Engineer: A tryptophan stands out on one strand of this site, in an Arcicella outer membrane protein with a beta-barrel domain.

The target sequence: MRKILYILFICSMAQVGMAQKTWNTRDSVARGVSITAGTGVSHYINTLQIDSRRVGLRQNFSCSSVRFMWEPEHRLSLGIEAGHYQIYEVQLSEGRNVNTASLSVTPILFCVQMRIFKRFYASAATGVSIHHALANALGNQSESSTMAFSNLQFSAGYIYPISKSFGLGLQTKFLSENKTEDMVFAVEAVARYQFKRRFKRIRERV

The starting minibinder: MEEIIERLYREFLRDLDDPGFERSLREMFRFIYEELSEESGMSEEEIDEKAEESVRIALSALKAMAEKFKAKAKKLLRKLSQ

In silico complex, binder last:
Amino acid sequence: MRKILYILFICSMAQVGMAQKTWNTRDSVARGVSITAGTGVSHYINTLQIDSRRVGLRQNFSCSSVRFMWEPEHRLSLGIEAGHYQIYEVQLSEGRNVNTASLSVTPILFCVQMRIFKRFYASAATGVSIHHALANALGNQSESSTMAFSNLQFSAGYIYPISKSFGLGLQTKFLSENKTEDMVFAVEAVARYQFKRRFKRIRERV
Amino acid sequence: MEEIIERLYREFLRDLDDPGFERSLREMFRFIYEELSEESGMSEEEIDEKAEESVRIALSALKAMAEKFKAKAKKLLRKLSQ
């Protein structure tokens, strides 16, 4: 594991630990953390050039994600995201036989996020992904799973604050997987919950 | 369009060098080391030293990631524009 990934993983684990503590029991400040859950639809951008004459290609699926962020009093945030995206499903019908193959991915990504303007933000993420391929042919089902480390995700969104801790919004994503050369565009409705930090922090700079 | 990606990259690098962000990141690492070492009796100086080292490593890693993000974003844009 690269030293860079190790440090980022340690930071992510610490963010989980901080979320488990009550924020009003200590004077030291880890500004805040948030959890953002998203659900929406994804569209596979057909870079495989699949011929659709004899092949049914399904490119649109539901998707979901969870993003956990450390949010200092700054426009930059750091965190992790996990999601689940079905990429495509192909069907080949030959007479009465319907054979299918599908690909899905579960990325686990380190994220950086920047507030661009007011409630708008952009983020970029990279990490690992688990690809799960499923094929069903001649009444038999086969599956395989592989791990890839060359994925990238870019996202942009808008979150409207409903309350001090809770917000709702929309997020778009581009997922790019270098190993399979797959590209996916997604639109998600998101709900963000921020664990509030009491301002008992000493206002010192070190 | 590539100009926009370059501008976002430059703003990201500027934010990584911002003393406000660096201070917040140092405070996060200090909190982590205090929690991990609360029973060990680690001195404030030891905690500060470890936190400063971790900040240095994290900022270096983030800058390296920014280079990769910029390069990939430009490549994606070129692919989509064809």

Analyst: That is the target's Trp70, which meets the second of the binder's three helices. All structures and binding outcomes here are predictions, with no measurements behind them.

Engineer: Does binding get better or worse with asparagine in place of the binder's Ala73 and phenylalanine in place of its Leu76?

Analyst: Much worse, most likely. In helix 3, Ala73 touches the target's Phe154, a contact polar asparagine loses. Phe76 keeps the target's Met183 and adds Phe174, but the binder shifts.

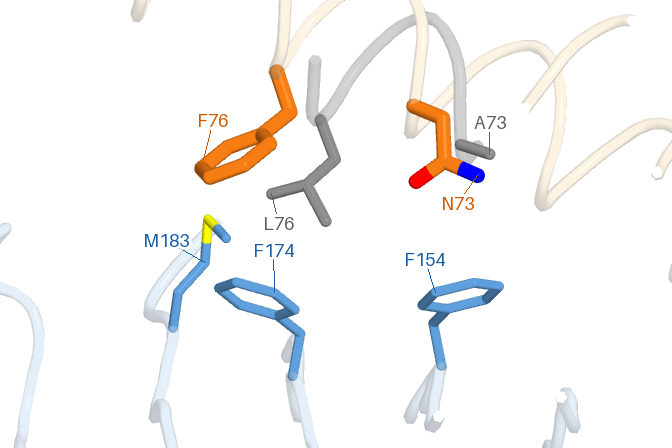
Asn73 and Phe76 near the target's Phe154, Phe174 and Met183, with old side chains gray, new ones orange and target residues blue. Dashes in these pictures mark polar contacts in a single prediction; a bond that most other predictions lack is treated as absent in the text.

Engineer: What's the verdict on asparagine in place of Leu25 and isoleucine in place of Glu34?

Analyst: Unfavourable, with weaker predicted binding. Asn25 trades hydrophobic contact with the target's Trp70 for a hydrogen bond, and the binder's Phe21 and Ser24 lose that ring too. Position 34 makes no lasting contact, so the uncovered tryptophan is the likelier cause.

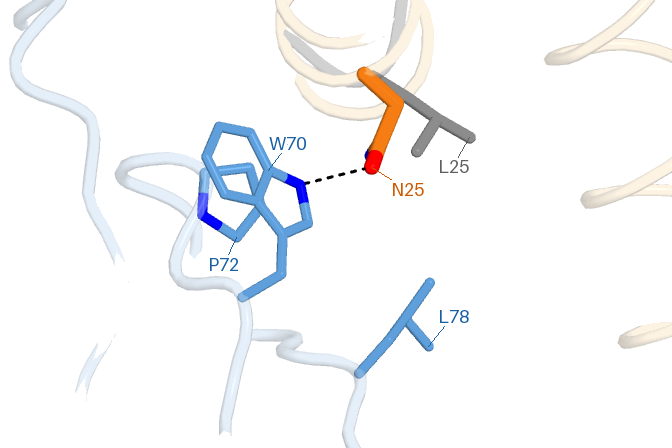
Asparagine replacing Leu25, near the target's Trp70, Pro72 and Leu78.

Engineer: How does tryptophan in place of Phe12 look, with threonine in place of Lys79?

Analyst: Poor; modelled binding deteriorates. In helix 1, the larger ring keeps the target's Val112 but exchanges its Leu76 for Ala124. Thr79 loses lysine's reach to the target's Met183. Either could be responsible.

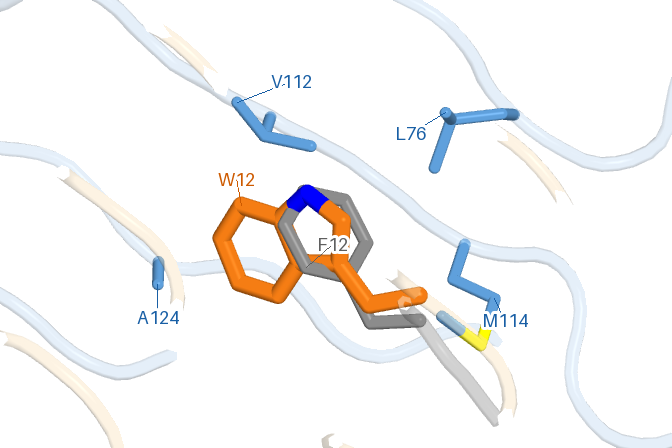
Tryptophan replacing Phe12, near the target's Leu76, Val112 and Ala124.

Engineer: Could valine in place of Ala58 and aspartate in place of Ala73 cost the binder some grip?

Analyst: Yes, the predicted grip loosens sharply, leaving no reliable placement. Ala58 has no stable target contact to lose. As with asparagine, a polar group at 73 may be unwelcome beside the target's Phe154.

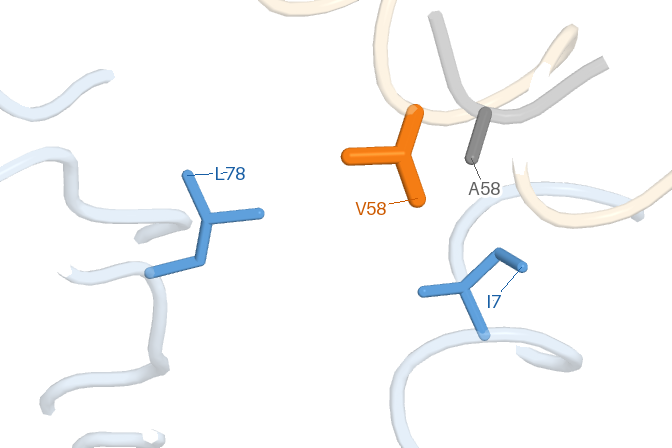
Valine replacing Ala58, near the target's Ile7 and Leu78.

Engineer: Better or worse with histidine in place of Asp15 and methionine in place of Leu62?

Analyst: Far worse, most likely, and the binder's position becomes uncertain. Asp15 lies against the target's His74, Arg75 and Leu76, forming a salt bridge with the arginine that histidine cannot replace. Leu62's fit against the target's Leu78 and Phe110 may also suffer.

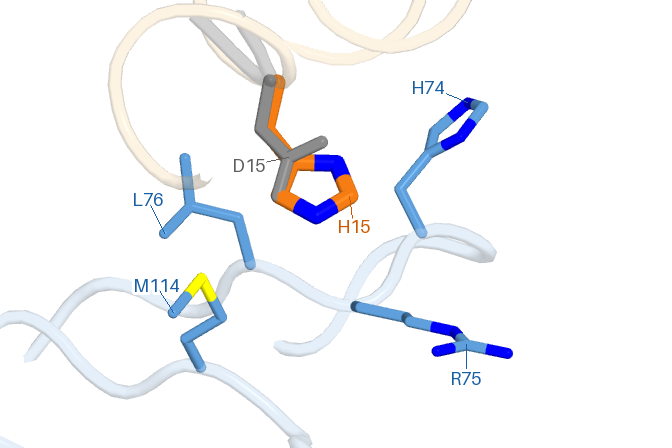
Histidine replacing Asp15, near the target's His74, Arg75 and Leu76.

Engineer: What's the verdict on tyrosine in place of Phe31 and leucine in place of Phe69?

Analyst: Unfavourable; computed binding weakens. Phe69 spans the target's Val112, Ala124, Ala125, Thr126 and Leu152, whereas leucine retains only Ala124. That loss probably outweighs Tyr31's new hydrogen bond to the target's Arg197.

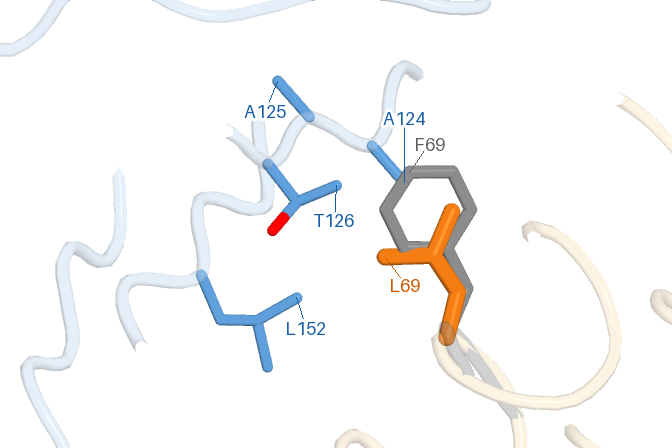
Leucine replacing Phe69, near the target's Ala124, Ala125, Thr126 and Leu152.

Engineer: How does proline in place of Phe21 look, with leucine in place of Phe31?

Analyst: Very poor; expected binding collapses, with no dependable docking. Phe21 nestles among the target's Trp70, His74, Leu76 and Leu78, while Phe31 only grazes Lys21 on the target. Proline removes the well-placed ring and may also distort helix 2.

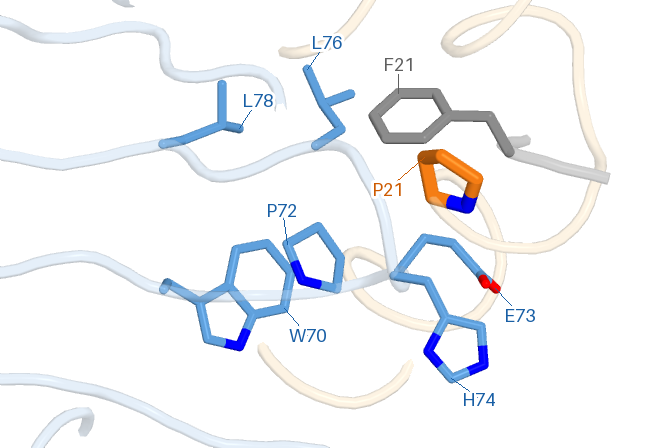
Proline replacing Phe21, near the target's Trp70, His74, Leu76 and Leu78.

Engineer: Could glutamine in place of Phe21 and valine in place of Ala61 cost some grip?

Analyst: Yes, much of it in the model, which again finds no convincing arrangement. Ala61 makes no consistent target contact. Glutamine suits a helix, so the missing aromatic ring seems the simpler explanation for both results at 21.

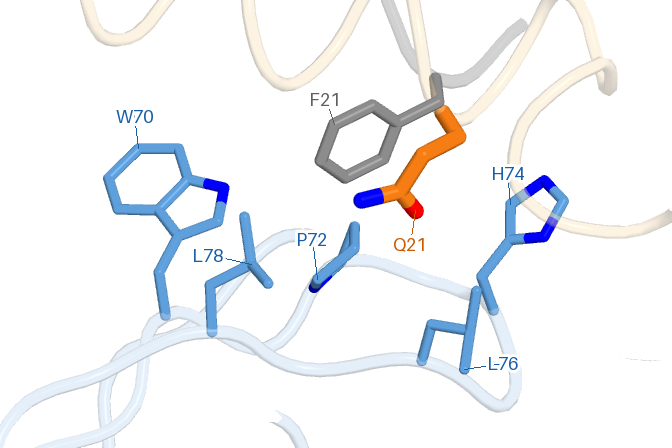
Glutamine replacing Phe21, near the target's Trp70, His74, Leu76 and Leu78.

Engineer: Better or worse with phenylalanine in place of Leu16 and glycine in place of Phe69?

Analyst: Worse, most likely. Phe16 turns a glancing contact with the target's Leu76 into a fuller one and adds Val112, but glycine merely brushes the target's Leu152 and Phe154. The binder shifts, and new contacts apparently fail to make up for the ring.

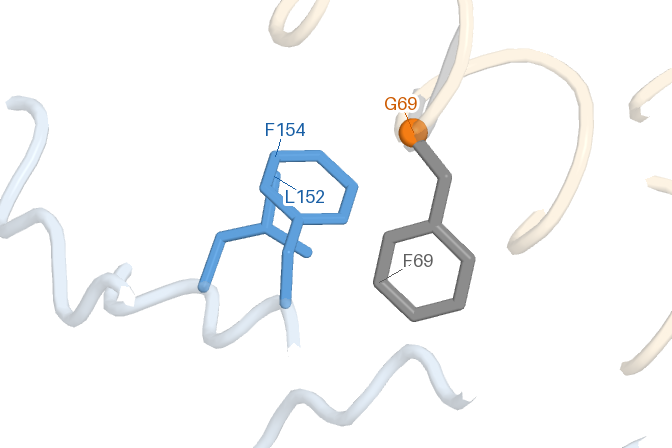
Glycine replacing Phe69, near the target's Leu152 and Phe154.

Engineer: What's the verdict on histidine in place of Ser24 and leucine in place of Met28?

Analyst: Favourable: predicted binding improves, and this becomes the working design. His24 keeps serine's contacts with the target's Trp70 and Pro72 and reaches Glu73, hydrogen bonding to its backbone. Leu28 stays against the tryptophan. The added bond plausibly helps, though the binder also shifts and neither substitution appears alone.

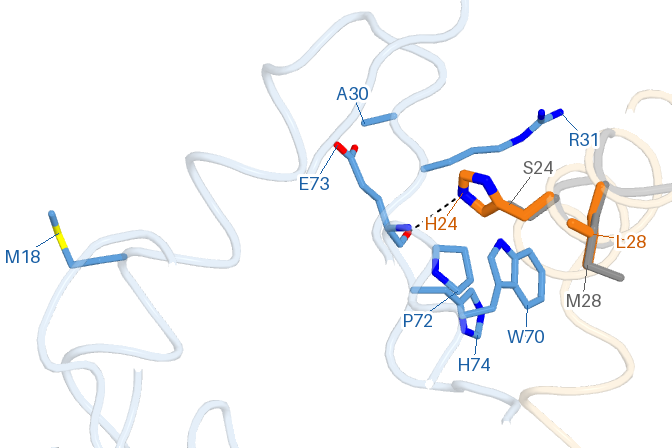
His24 and Leu28 near the target's Trp70, Pro72 and Glu73.

Engineer: How does tryptophan in place of Arg7 look, with isoleucine in place of the binder's Leu76?

Analyst: Promising: modelled binding improves, so both join the working design. Arg7 has no stable target partner, whereas tryptophan lies against the target's Ile116, perhaps usefully extending the hydrophobic interface. Ile76 keeps the target's Phe174 and exchanges Phe154 and Met183 for Ser176. The credit can't be divided.

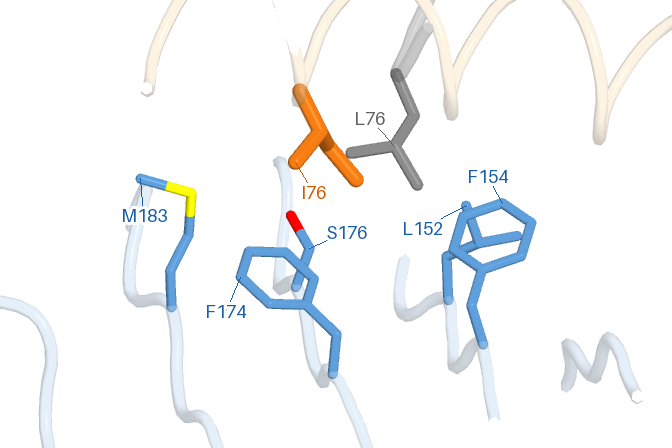
Isoleucine replacing the binder's Leu76, near the target's Phe154, Phe174, Ser176 and Met183.

Engineer: Could isoleucine in place of Phe21 and phenylalanine in place of Glu49 cost some grip?

Analyst: Yes, the computed grip loosens greatly. Ile21 holds the target's His74 and Leu76 but loses Trp70 and Leu78, while position 49 stays off the interface. Hydrophobicity without the ring's reach seems insufficient.

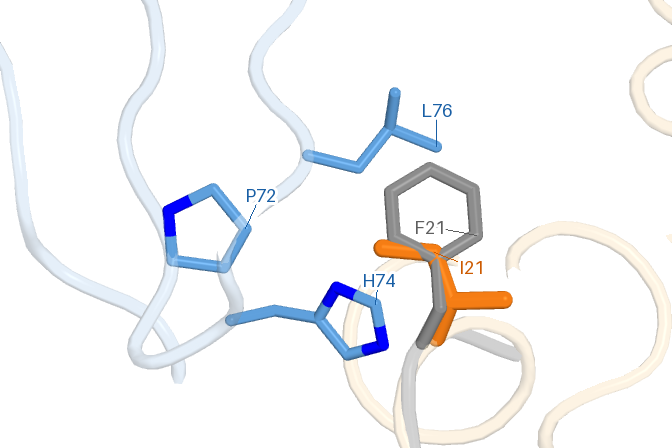
Isoleucine replacing Phe21, near the target's Pro72, His74 and Leu76.

Engineer: Better or worse with leucine in place of Arg30 and histidine in place of Phe69?

Analyst: Worse, most likely. Leu30 gains contact with the target's Arg203. His69 loses the target's Val112, adds Phe154 and hydrogen bonds to the Ala125 backbone. The contacts alone don't explain the decline; a smaller, polar ring may suit this largely nonpolar patch less well.

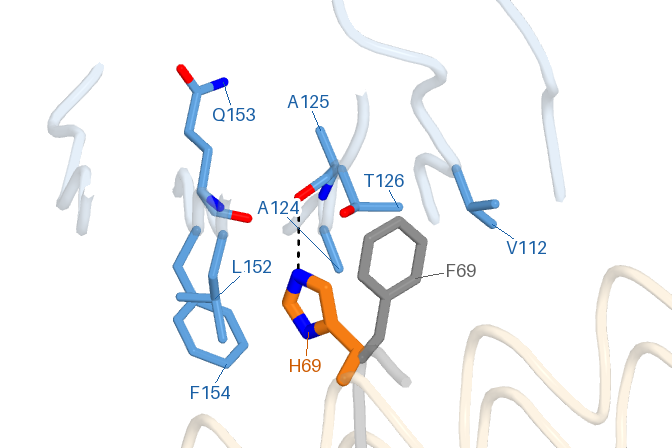
Histidine replacing Phe69, near the target's Val112, Ala125, Leu152 and Phe154.

Engineer: What's the verdict on arginine in place of Glu49 and aspartate in place of Glu52?

Analyst: Neutral. Predicted binding is about the same, and the working design stands. Neither helix 3 position engages the target before or after, which probably explains why even a charge reversal is tolerated.

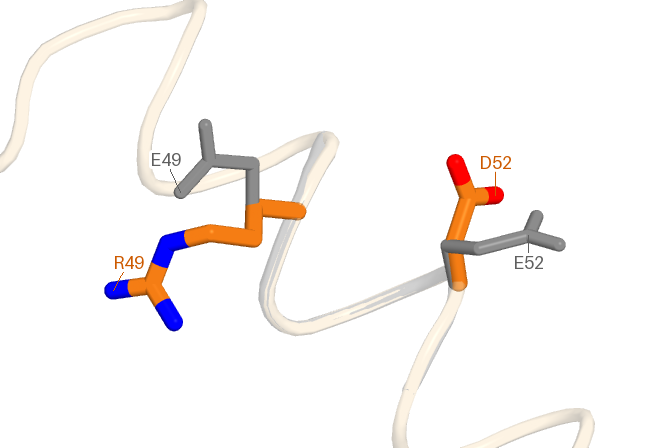
Arg49 and Asp52, with no target residue close enough to draw.

Engineer: How does tyrosine in place of Phe31 look, with aspartate in place of Glu49?

Analyst: Unremarkable, with expected binding essentially unchanged, so neither is kept. Tyr31 gains just a faint contact with the target's Arg31, and Asp49 none. That points to Leu69 as the trouble in the earlier step with this tyrosine.

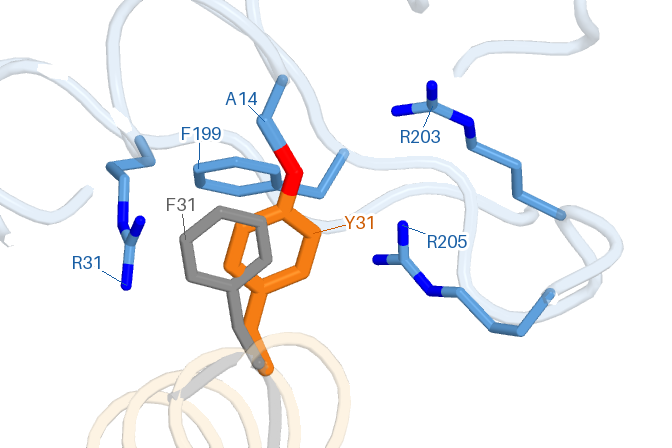
Tyrosine replacing Phe31, near the target's Arg31, Phe199 and Arg203.

Engineer: Which design comes out best overall?

Analyst: The one carrying Trp7, His24, Leu28 and Ile76. It is predicted to bind better than the start, with a confidently modelled interface.

Its sequence: MEEIIEWLYREFLRDLDDPGFERHLRELFRFIYEELSEESGMSEEEIDEKAEESVRIALSALKAMAEKFKAKAKKILRKLSQ

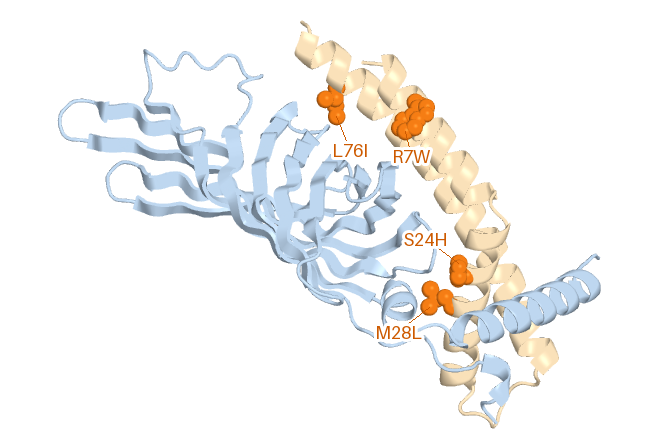
The final complex, target pale blue and binder pale orange, with side chains that differ from the start as orange spheres.

Engineer: So what does this target want from a binder?

Analyst: The predictions favour broad hydrophobic coverage, with Phe21 beside the target's Trp70 and Phe69 across its strands from Val112 to Leu152. Leucines at 25 and 28 cover the tryptophan, while Phe12 and Leu62 meet neighbouring strands. At the target's loop, the favoured design pairs Asp15 with Arg75 and His24 with the Glu73 backbone. Its Trp7 and Ile76 reach the target's Ile116 and Phe174.

Since substitutions come in pairs, individual preferences remain inferences. Still, the predictions argue against smaller or polar replacements for Phe21 and Phe69, polar side chains at 25 and 73, and giving up the negative charge at 15.